# Designing an antibody Fv against a Gordonia DUF3263 protein

The antibody covers a surface of the Gordonia DUF3263 domain-containing protein formed by two parts of the chain. One is a helix end and adjoining loop that display tryptophan, proline and phenylalanine, and the other is a neighbouring helical stretch bearing tyrosine, lysine and arginine. All structures and binding effects described here are computed, not measured in a laboratory.

Target sequence: MTNALHDTRNDVAREMARYLEQWAPFGGGDDEIFTTFGVSPSVFYSRLVHSLRVDPSLVVAHDVDKLIAYCVRKAGIAADAHAR

Starting antibody: VH: QVQLTESGPGLVAPSQSLSITCTVSGFSLTDYAVHWVRQPPGKGLEWLVVILIFEEEYYNSALKSRLSISKDNSKSQVFLKMNSLQTDDTAMYYCARGKPFDYWGQGTTLTVSS VL: DIELTQSPATLSVTPGDSVSLSCRASQSVSKYLHWYQQKSHESPRLLIKYASERASGIPSRFSGSGSGTDFTLSINSVETEDFGMYFCQQTNNFPFTFGGGTKLEIK

Structure prediction before any mutation:
Amino acid sequence: MTNALHDTRNDVAREMARYLEQWAPFGGGDDEIFTTFGVSPSVFYSRLVHSLRVDPSLVVAHDVDKLIAYCVRKAGIAADAHAR
Amino acid sequence: QVQLTESGPGLVAPSQSLSITCTVSGFSLTDYAVHWVRQPPGKGLEWLVVILIFEEEYYNSALKSRLSISKDNSKSQVFLKMNSLQTDDTAMYYCARGKPFDYWGQGTTLTVSS
Amino acid sequence: DIELTQSPATLSVTPGDSVSLSCRASQSVSKYLHWYQQKSHESPRLLIKYASERASGIPSRFSGSGSGTDFTLSINSVETEDFGMYFCQQTNNFPFTFGGGTKLEIK
Repeated sequence: MTNALHDTRNDVAREMARYLEQWAPFGGGDDEIFTTFGVSPSVFYSRLVHSLRVDPSLVVAHDVDKLIAYCVRKAGIAADAHAR
Repeated sequence: QVQLTESGPGLVAPSQSLSITCTVSGFSLTDYAVHWVRQPPGKGLEWLVVILIFEEEYYNSALKSRLSISKDNSKSQVFLKMNSLQTDDTAMYYCARGKPFDYWGQGTTLTVSS
Repeated sequence: DIELTQSPATLSVTPGDSVSLSCRASQSVSKYLHWYQQKSHESPRLLIKYASERASGIPSRFSGSGSGTDFTLSINSVETEDFGMYFCQQTNNFPFTFGGGTKLEIK
């Protein structure tokens, strides 16, 4: 049970990271996030910041530090836009 | 408001070089890729090149030897350079962002003529 | 390069008609097929993304379907503002090629 829960959590984080690597270089992937993962863009990017800091190997094709910086900005930009 | 605006010389002689600029507003070049696309008069669309937010560049291989792209994030500008212009390079030149291309500029006409 | 073949080249219709435009890819592009409208003297406008998703602000009379190699844009009850050129584009592989277009014109 415990190993299966860890595997499921890694699978979700890996899918989120794959989605990020597919769209982040081009921008504009926010529209599909809710349909794909059932969360808002700000939640998506906040969870990815955490996941990528814990396990940088979730990304393979890009500089993980650049992707973390991108996710930090997207999580803050989305929250700031709604607050104002 | 998201806007892209192309500017260029309009008329250029054959064999010369072209530089055209895409100036963007309403978004940052650190958040969206920008592409160049051209359309000869009365014809279809031809994708030329993209510069990604992490500054990787991908070129249409048919034109790669004559094209270069660059950008200045702080000026919100993307630049296309094309060498060895010929009359069949006459077209409307557009910049567009993202994947798919959700915003396009209005285009700038390039005429290559003696 | 992935070739996109659009058919027919021209559709002549009366406002109120419903039409379907075809785009066929030379190899699978999965769902990474998009549709654009271009009116005379205007830049292209995104209509449908990822084969079937309407872009923001696009009327519900526009719909898209298909995956892999065969794609369709449908317009239910064509309006006078819909006349113009329609292009498909794939973004599965570089270069991001466009189809040759379908002209929708008034009969």

Numbering is sequential along each chain and follows no antibody scheme. At the start, target Phe26 lies among heavy Ala33, His35, Leu52 and Lys99 and light Phe94 and Phe96. Main-chain hydrogen bonds join heavy Ala33 to target Phe26 and heavy Ile53 to target Pro25, while heavy Asp31 forms a salt bridge with target Arg73. Each variant is made from, and compared with, the best design so far, called the parent sequence.

1. With heavy Leu52→Asp in CDR-H2 and heavy Lys99→Arg in CDR-H3, predicted binding is improved. Position 52 gives up target Phe26 but stays against Pro25. The arginine keeps the lysine's contact with target Phe26 and adds a hydrogen bond to the backbone of Gln22, a job well suited to a guanidinium group. That bond may explain the gain, but the two changes are not separated, and both carry forward.

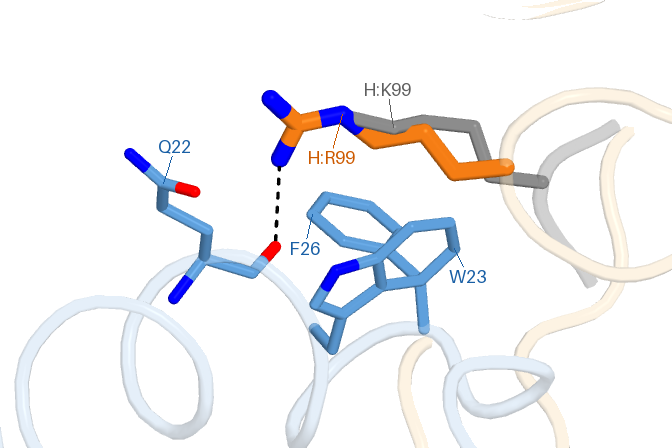
Heavy Lys99→Arg, with the old side chain in gray, the new one in orange, and target Gln22, Trp23 and Phe26 in blue. The close-ups each come from a single predicted structure, whose polar contacts are dashed; the text goes by what most predictions agree on, which may be fewer bonds.

2. Light Tyr50→Gln, in CDR-L2, leaves predicted binding essentially unchanged. Glutamine still rests against target Trp23 and adds a hydrogen bond to target Glu32. An exposed hydrogen bond competes with water, so it may be worth little here. The parent sequence keeps tyrosine.

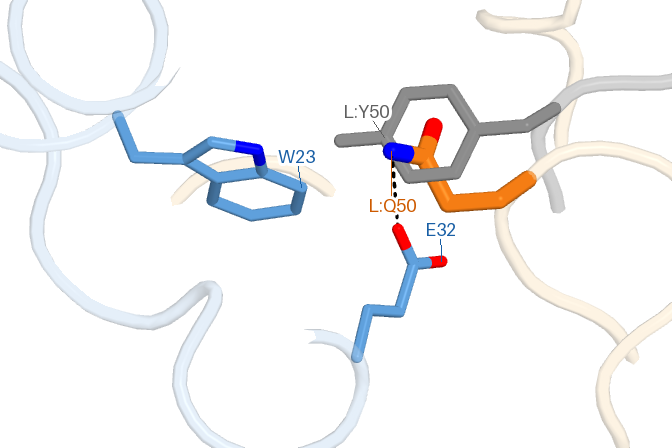
Light Tyr50→Gln beside target Trp23 and Glu32.

3. The variant with heavy Asp31→Ser in CDR-H1 and heavy Asp52→Pro is inferior by the score. Serine loses the salt bridge to target Arg73 and only grazes Phe26 and Gly27. Proline still meets target Pro25, but nearby contacts shift: heavy Glu55 reaches target Pro25 and His62, and heavy Ile53 leaves target Ala24. Either the lost charge or the altered loop could be responsible, and neither change is kept.

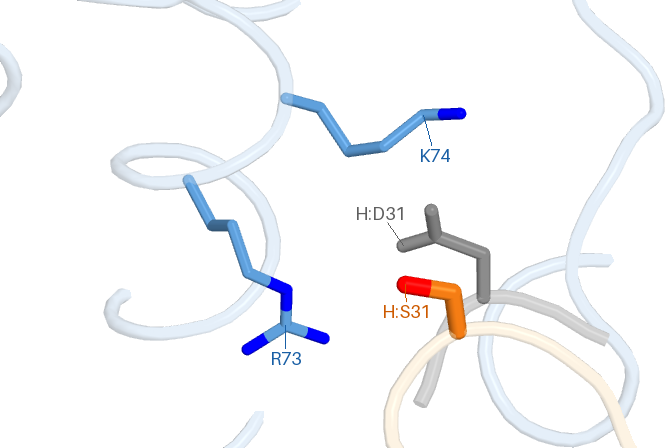
Heavy Asp31→Ser with target Arg73 and Lys74.

4. Combining light Tyr32→Ile in CDR-L1 with light Phe96→Trp in CDR-L3 leaves predicted binding about the same. Isoleucine cannot make the tyrosine's hydrogen bond to target Gln22. Tryptophan maintains contact with target Phe26, while heavy His35 loses it. The effects may be small or may cancel, and the parent sequence stands.

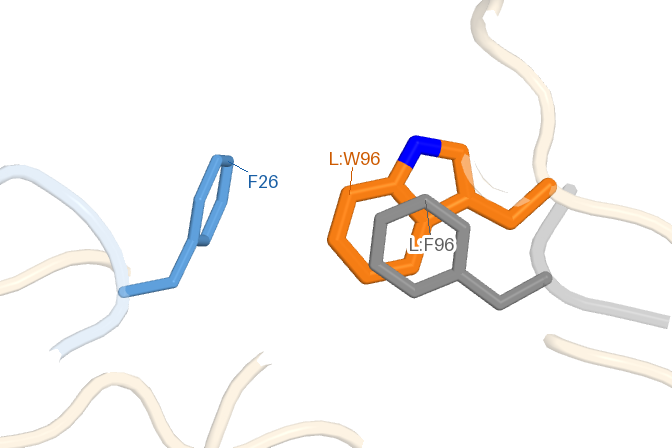
Light Phe96→Trp next to target Phe26.

5. Heavy Asp31→Phe, made alone, reduces predicted binding. The ring lies against target Tyr70, Arg73, Lys74 and Ile77, but the salt bridge is gone. Broader nonpolar contact apparently cannot replace a negative charge on this basic patch, so aspartate stays.

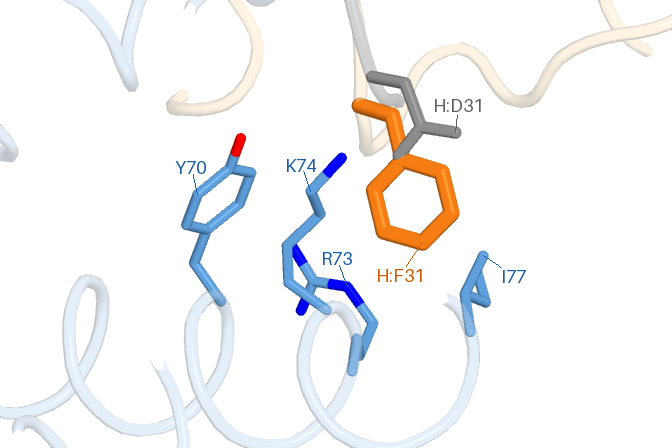
Heavy Asp31→Phe with target Tyr70, Arg73, Lys74 and Ile77.

6. After light Tyr50→Asn, predicted binding is effectively unchanged. The shorter amide hydrogen-bonds to target Glu32 and no longer reaches Trp23. Taken with the glutamine variant, this suggests that the position accepts either an aromatic or a neutral polar contact. The change is not adopted.

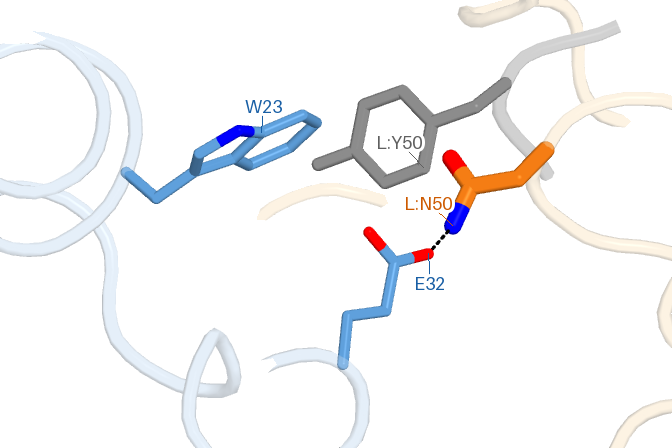
Light Tyr50→Asn near target Trp23 and Glu32.

7. Heavy Asp52→Lys together with heavy Arg99→Tyr greatly reduces predicted binding. The complex cannot be modelled reliably, so there are no new contacts to interpret. In the parent sequence, which is retained, these residues meet target Pro25, Phe26 and the Gln22 backbone. Reversing one charge and replacing the other with a ring plausibly disrupts this central region.

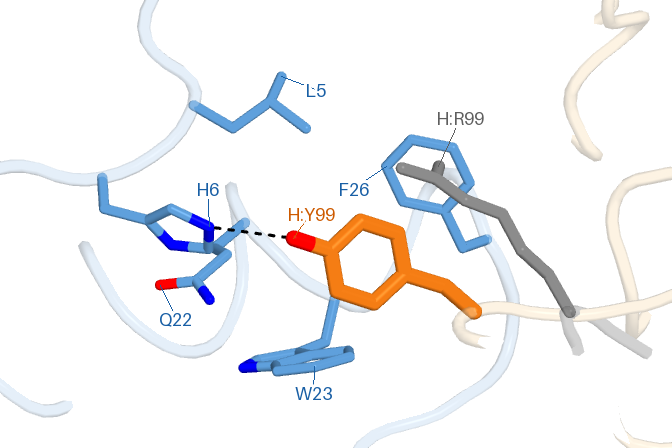
Heavy Arg99→Tyr with target Leu5, His6, Gln22, Trp23 and Phe26.

8. The heavy Asp31→Met variant is inferior by the score. Methionine touches target Tyr70 and Lys74 but offers Arg73 no opposite charge, and it is discarded. A flexible hydrophobic side chain thus falls short as the aromatic one does, which points to the carboxylate as the useful feature.

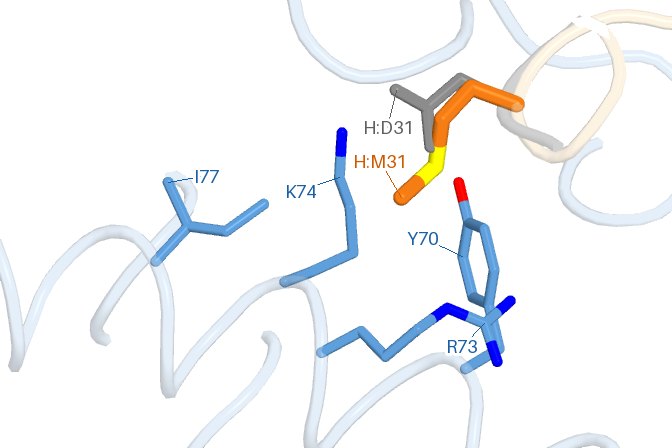
Heavy Asp31→Met alongside target Tyr70, Arg73, Lys74 and Ile77.

9. Heavy Ile53→Thr, in CDR-H2, improves predicted binding. Isoleucine makes nonpolar contact with target Ala24, Pro25 and Tyr70. Threonine gives up Tyr70, keeps the packing and main-chain bond with Pro25, and adds side-chain hydrogen bonds to the backbone of Ala24 and Pro25. Backbone groups at a helix end often lack partners, which probably explains why a small hydroxyl side chain suits this spot. The variant becomes the parent sequence.

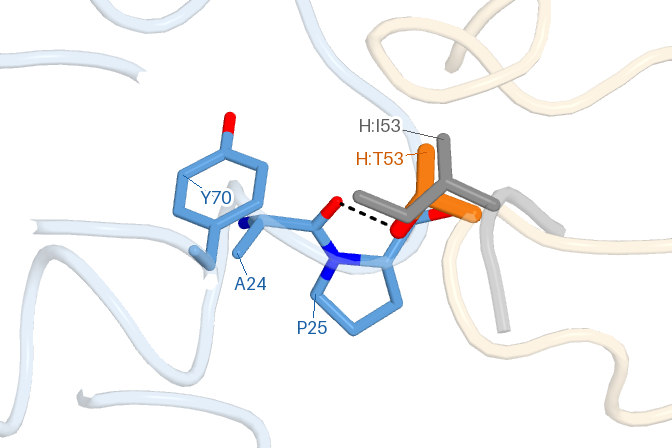
Heavy Ile53→Thr with target Ala24, Pro25 and Tyr70.

10. With heavy Asp31→Ile, Thr53→Glu and Gly98→Lys (CDR-H3), plus light Tyr50→Lys, predicted binding is sharply reduced. No dependable binding geometry emerges. The changes remove the aspartate, which by now pairs with both target Arg73 and Lys74, and the threonine hydroxyl. They also put lysines where the parent sequence approaches target Phe26 and Trp23. Any of these could contribute, and all are dropped.

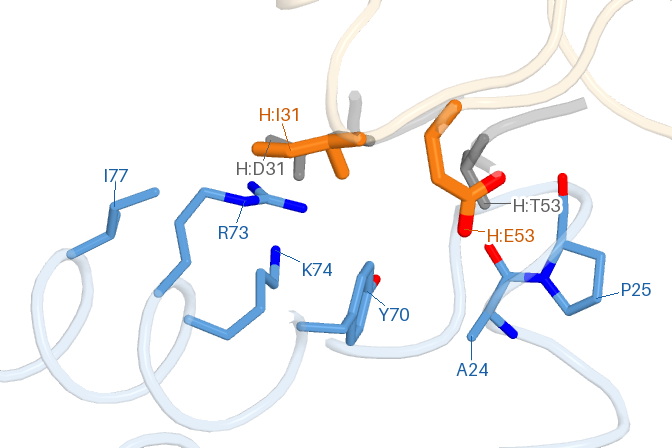
Heavy Thr53→Glu and Asp31→Ile, overlaid on the earlier design's pose, with target Ala24, Pro25, Tyr70, Arg73, Lys74 and Ile77.

11. A variant combining heavy Thr30→Leu in CDR-H1 with light Val29→Ile, Glu53→Thr and Phe96→Trp is superior by the score. Leucine keeps the backbone hydrogen bond to target Arg73 and trades a side-chain hydrogen bond for packing against it. Light Thr53, in CDR-L2, makes no lasting contact but removes a negative charge near target Glu32, which may relieve repulsion. Light position 29, in CDR-L1, stays off the target. Light Trp96 sits against target Phe26, while heavy His35 loses that contact and heavy Arg99 loses its bond to target Gln22. No single change can be credited, and all four enter the parent sequence.

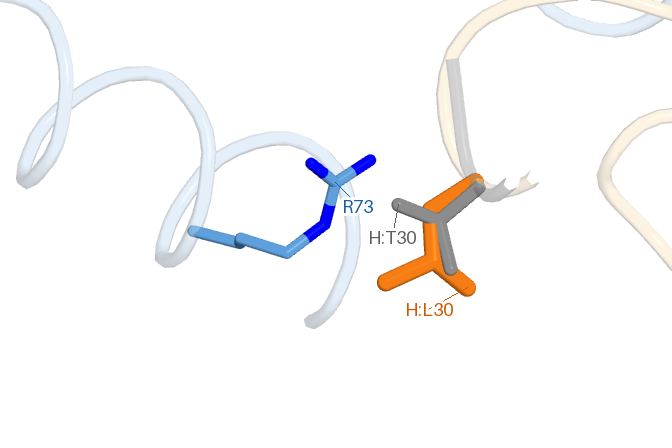
Heavy Thr30→Leu beside target Arg73.

12. Heavy Leu30→Ala, Asp52→Phe, Phe54→Lys and Arg99→Met give a variant that is far inferior by the score. It has no trustworthy placement on the target and is set aside. In the parent sequence, heavy Phe54 in CDR-H2 spans both parts of the site, touching target Ala24, Pro25, His62, Lys66, Leu67 and Tyr70. Lysine probably suits that partly hydrophobic, partly basic surface poorly, though the other changes may matter as much.

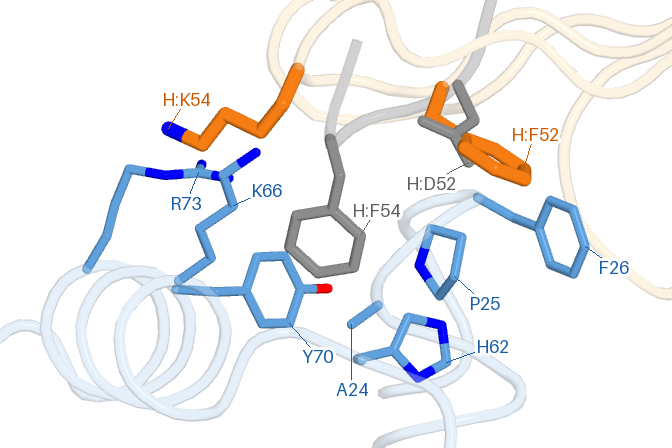
Heavy Phe54→Lys and Asp52→Phe with target Ala24, Pro25, Phe26, His62, Lys66, Tyr70 and Arg73.

13. When heavy Leu30→Phe, Phe54→Val, Gly98→Asp and Arg99→Lys are combined, predicted binding is greatly reduced. The model is too uncertain to assign contacts. Valine is probably too small to cover what heavy Phe54 covers, and aspartate would bring a charge near target Phe26, but neither effect is isolated. The parent sequence is retained.

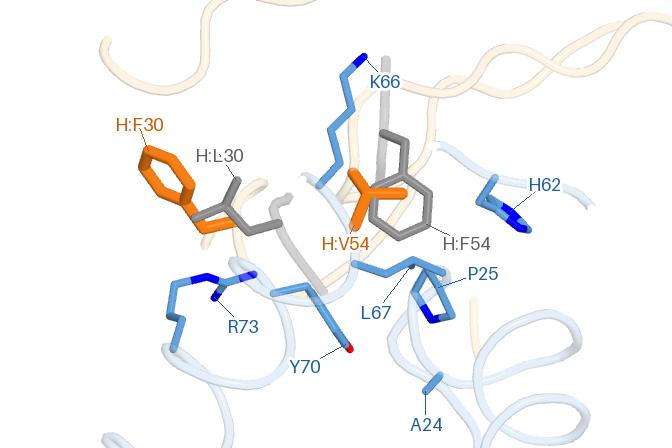
Heavy Phe54→Val and Leu30→Phe with target Ala24, Pro25, His62, Lys66, Leu67, Tyr70 and Arg73.

14. Light Ala55→Ile in CDR-L2 and light Phe94→Tyr in CDR-L3 leave predicted binding roughly unchanged. Position 55 has no persistent target contact in either form, and tyrosine meets target Phe26 more lightly than phenylalanine does. This edge of the pocket seems tolerant, but neither change carries forward.

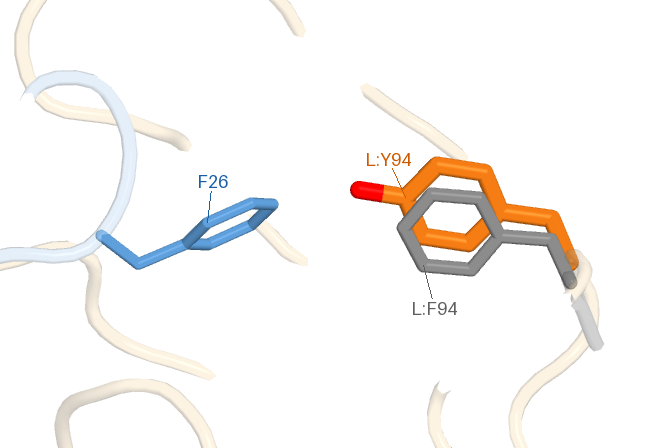
Light Phe94→Tyr near target Phe26.

15. With heavy Asp52→Met and Gly98→Asp, predicted binding is strongly reduced. Methionine touches target Pro25 and Phe26, the new aspartate presses against Phe26 where glycine only brushes it, and heavy Phe54 loses target Lys66. The added contact may carry the cost of burying a carboxylate against an aromatic ring, although losing heavy Asp52 could also matter. Both changes are rejected.

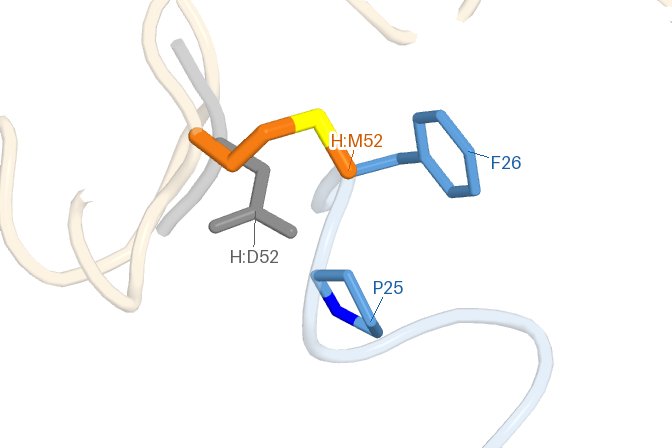
Heavy Asp52→Met with target Pro25 and Phe26.

The best design overall is variant 11, which differs from the start by heavy Thr30→Leu, Leu52→Asp, Ile53→Thr and Lys99→Arg, and light Val29→Ile, Glu53→Thr and Phe96→Trp. Its predicted binding is greatly improved over the starting antibody, and its interface is modelled with moderate confidence.

Final antibody: VH: QVQLTESGPGLVAPSQSLSITCTVSGFSLLDYAVHWVRQPPGKGLEWLVVIDTFEEEYYNSALKSRLSISKDNSKSQVFLKMNSLQTDDTAMYYCARGRPFDYWGQGTTLTVSS VL: DIELTQSPATLSVTPGDSVSLSCRASQSISKYLHWYQQKSHESPRLLIKYASTRASGIPSRFSGSGSGTDFTLSINSVETEDFGMYFCQQTNNFPWTFGGGTKLEIK

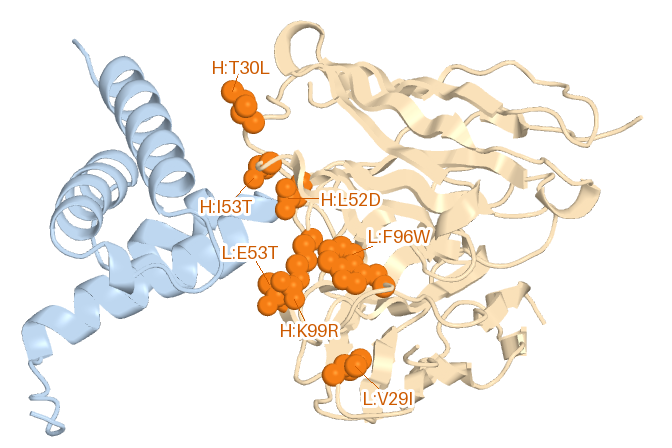
The whole final complex, with the target in pale blue, the antibody in pale orange, and side chains that differ from the start as orange spheres.

The predictions favor a binder that surrounds target Pro25 and Phe26 and hydrogen-bonds to the backbone there. Heavy Ala33 and Thr53 supply main-chain bonds, while heavy Arg99 and aromatic side chains at light 94 and 96 flank the Phe26 ring. The clearest preferences, each shown by single changes, are for a small hydroxyl side chain at heavy 53 and an acidic one at heavy 31, facing target Arg73 and Lys74.

Support for heavy Leu30, Asp52, Phe54, Gly98 and Arg99, and for a neutral residue at light 53, comes only from combined changes. Light 50 tolerates neutral amides, and light 94 appears to accept tyrosine. The predictions argue against trading the heavy 31 salt bridge for hydrophobic contact and, less certainly, against placing a charge at heavy 98 or removing the ring at heavy 54.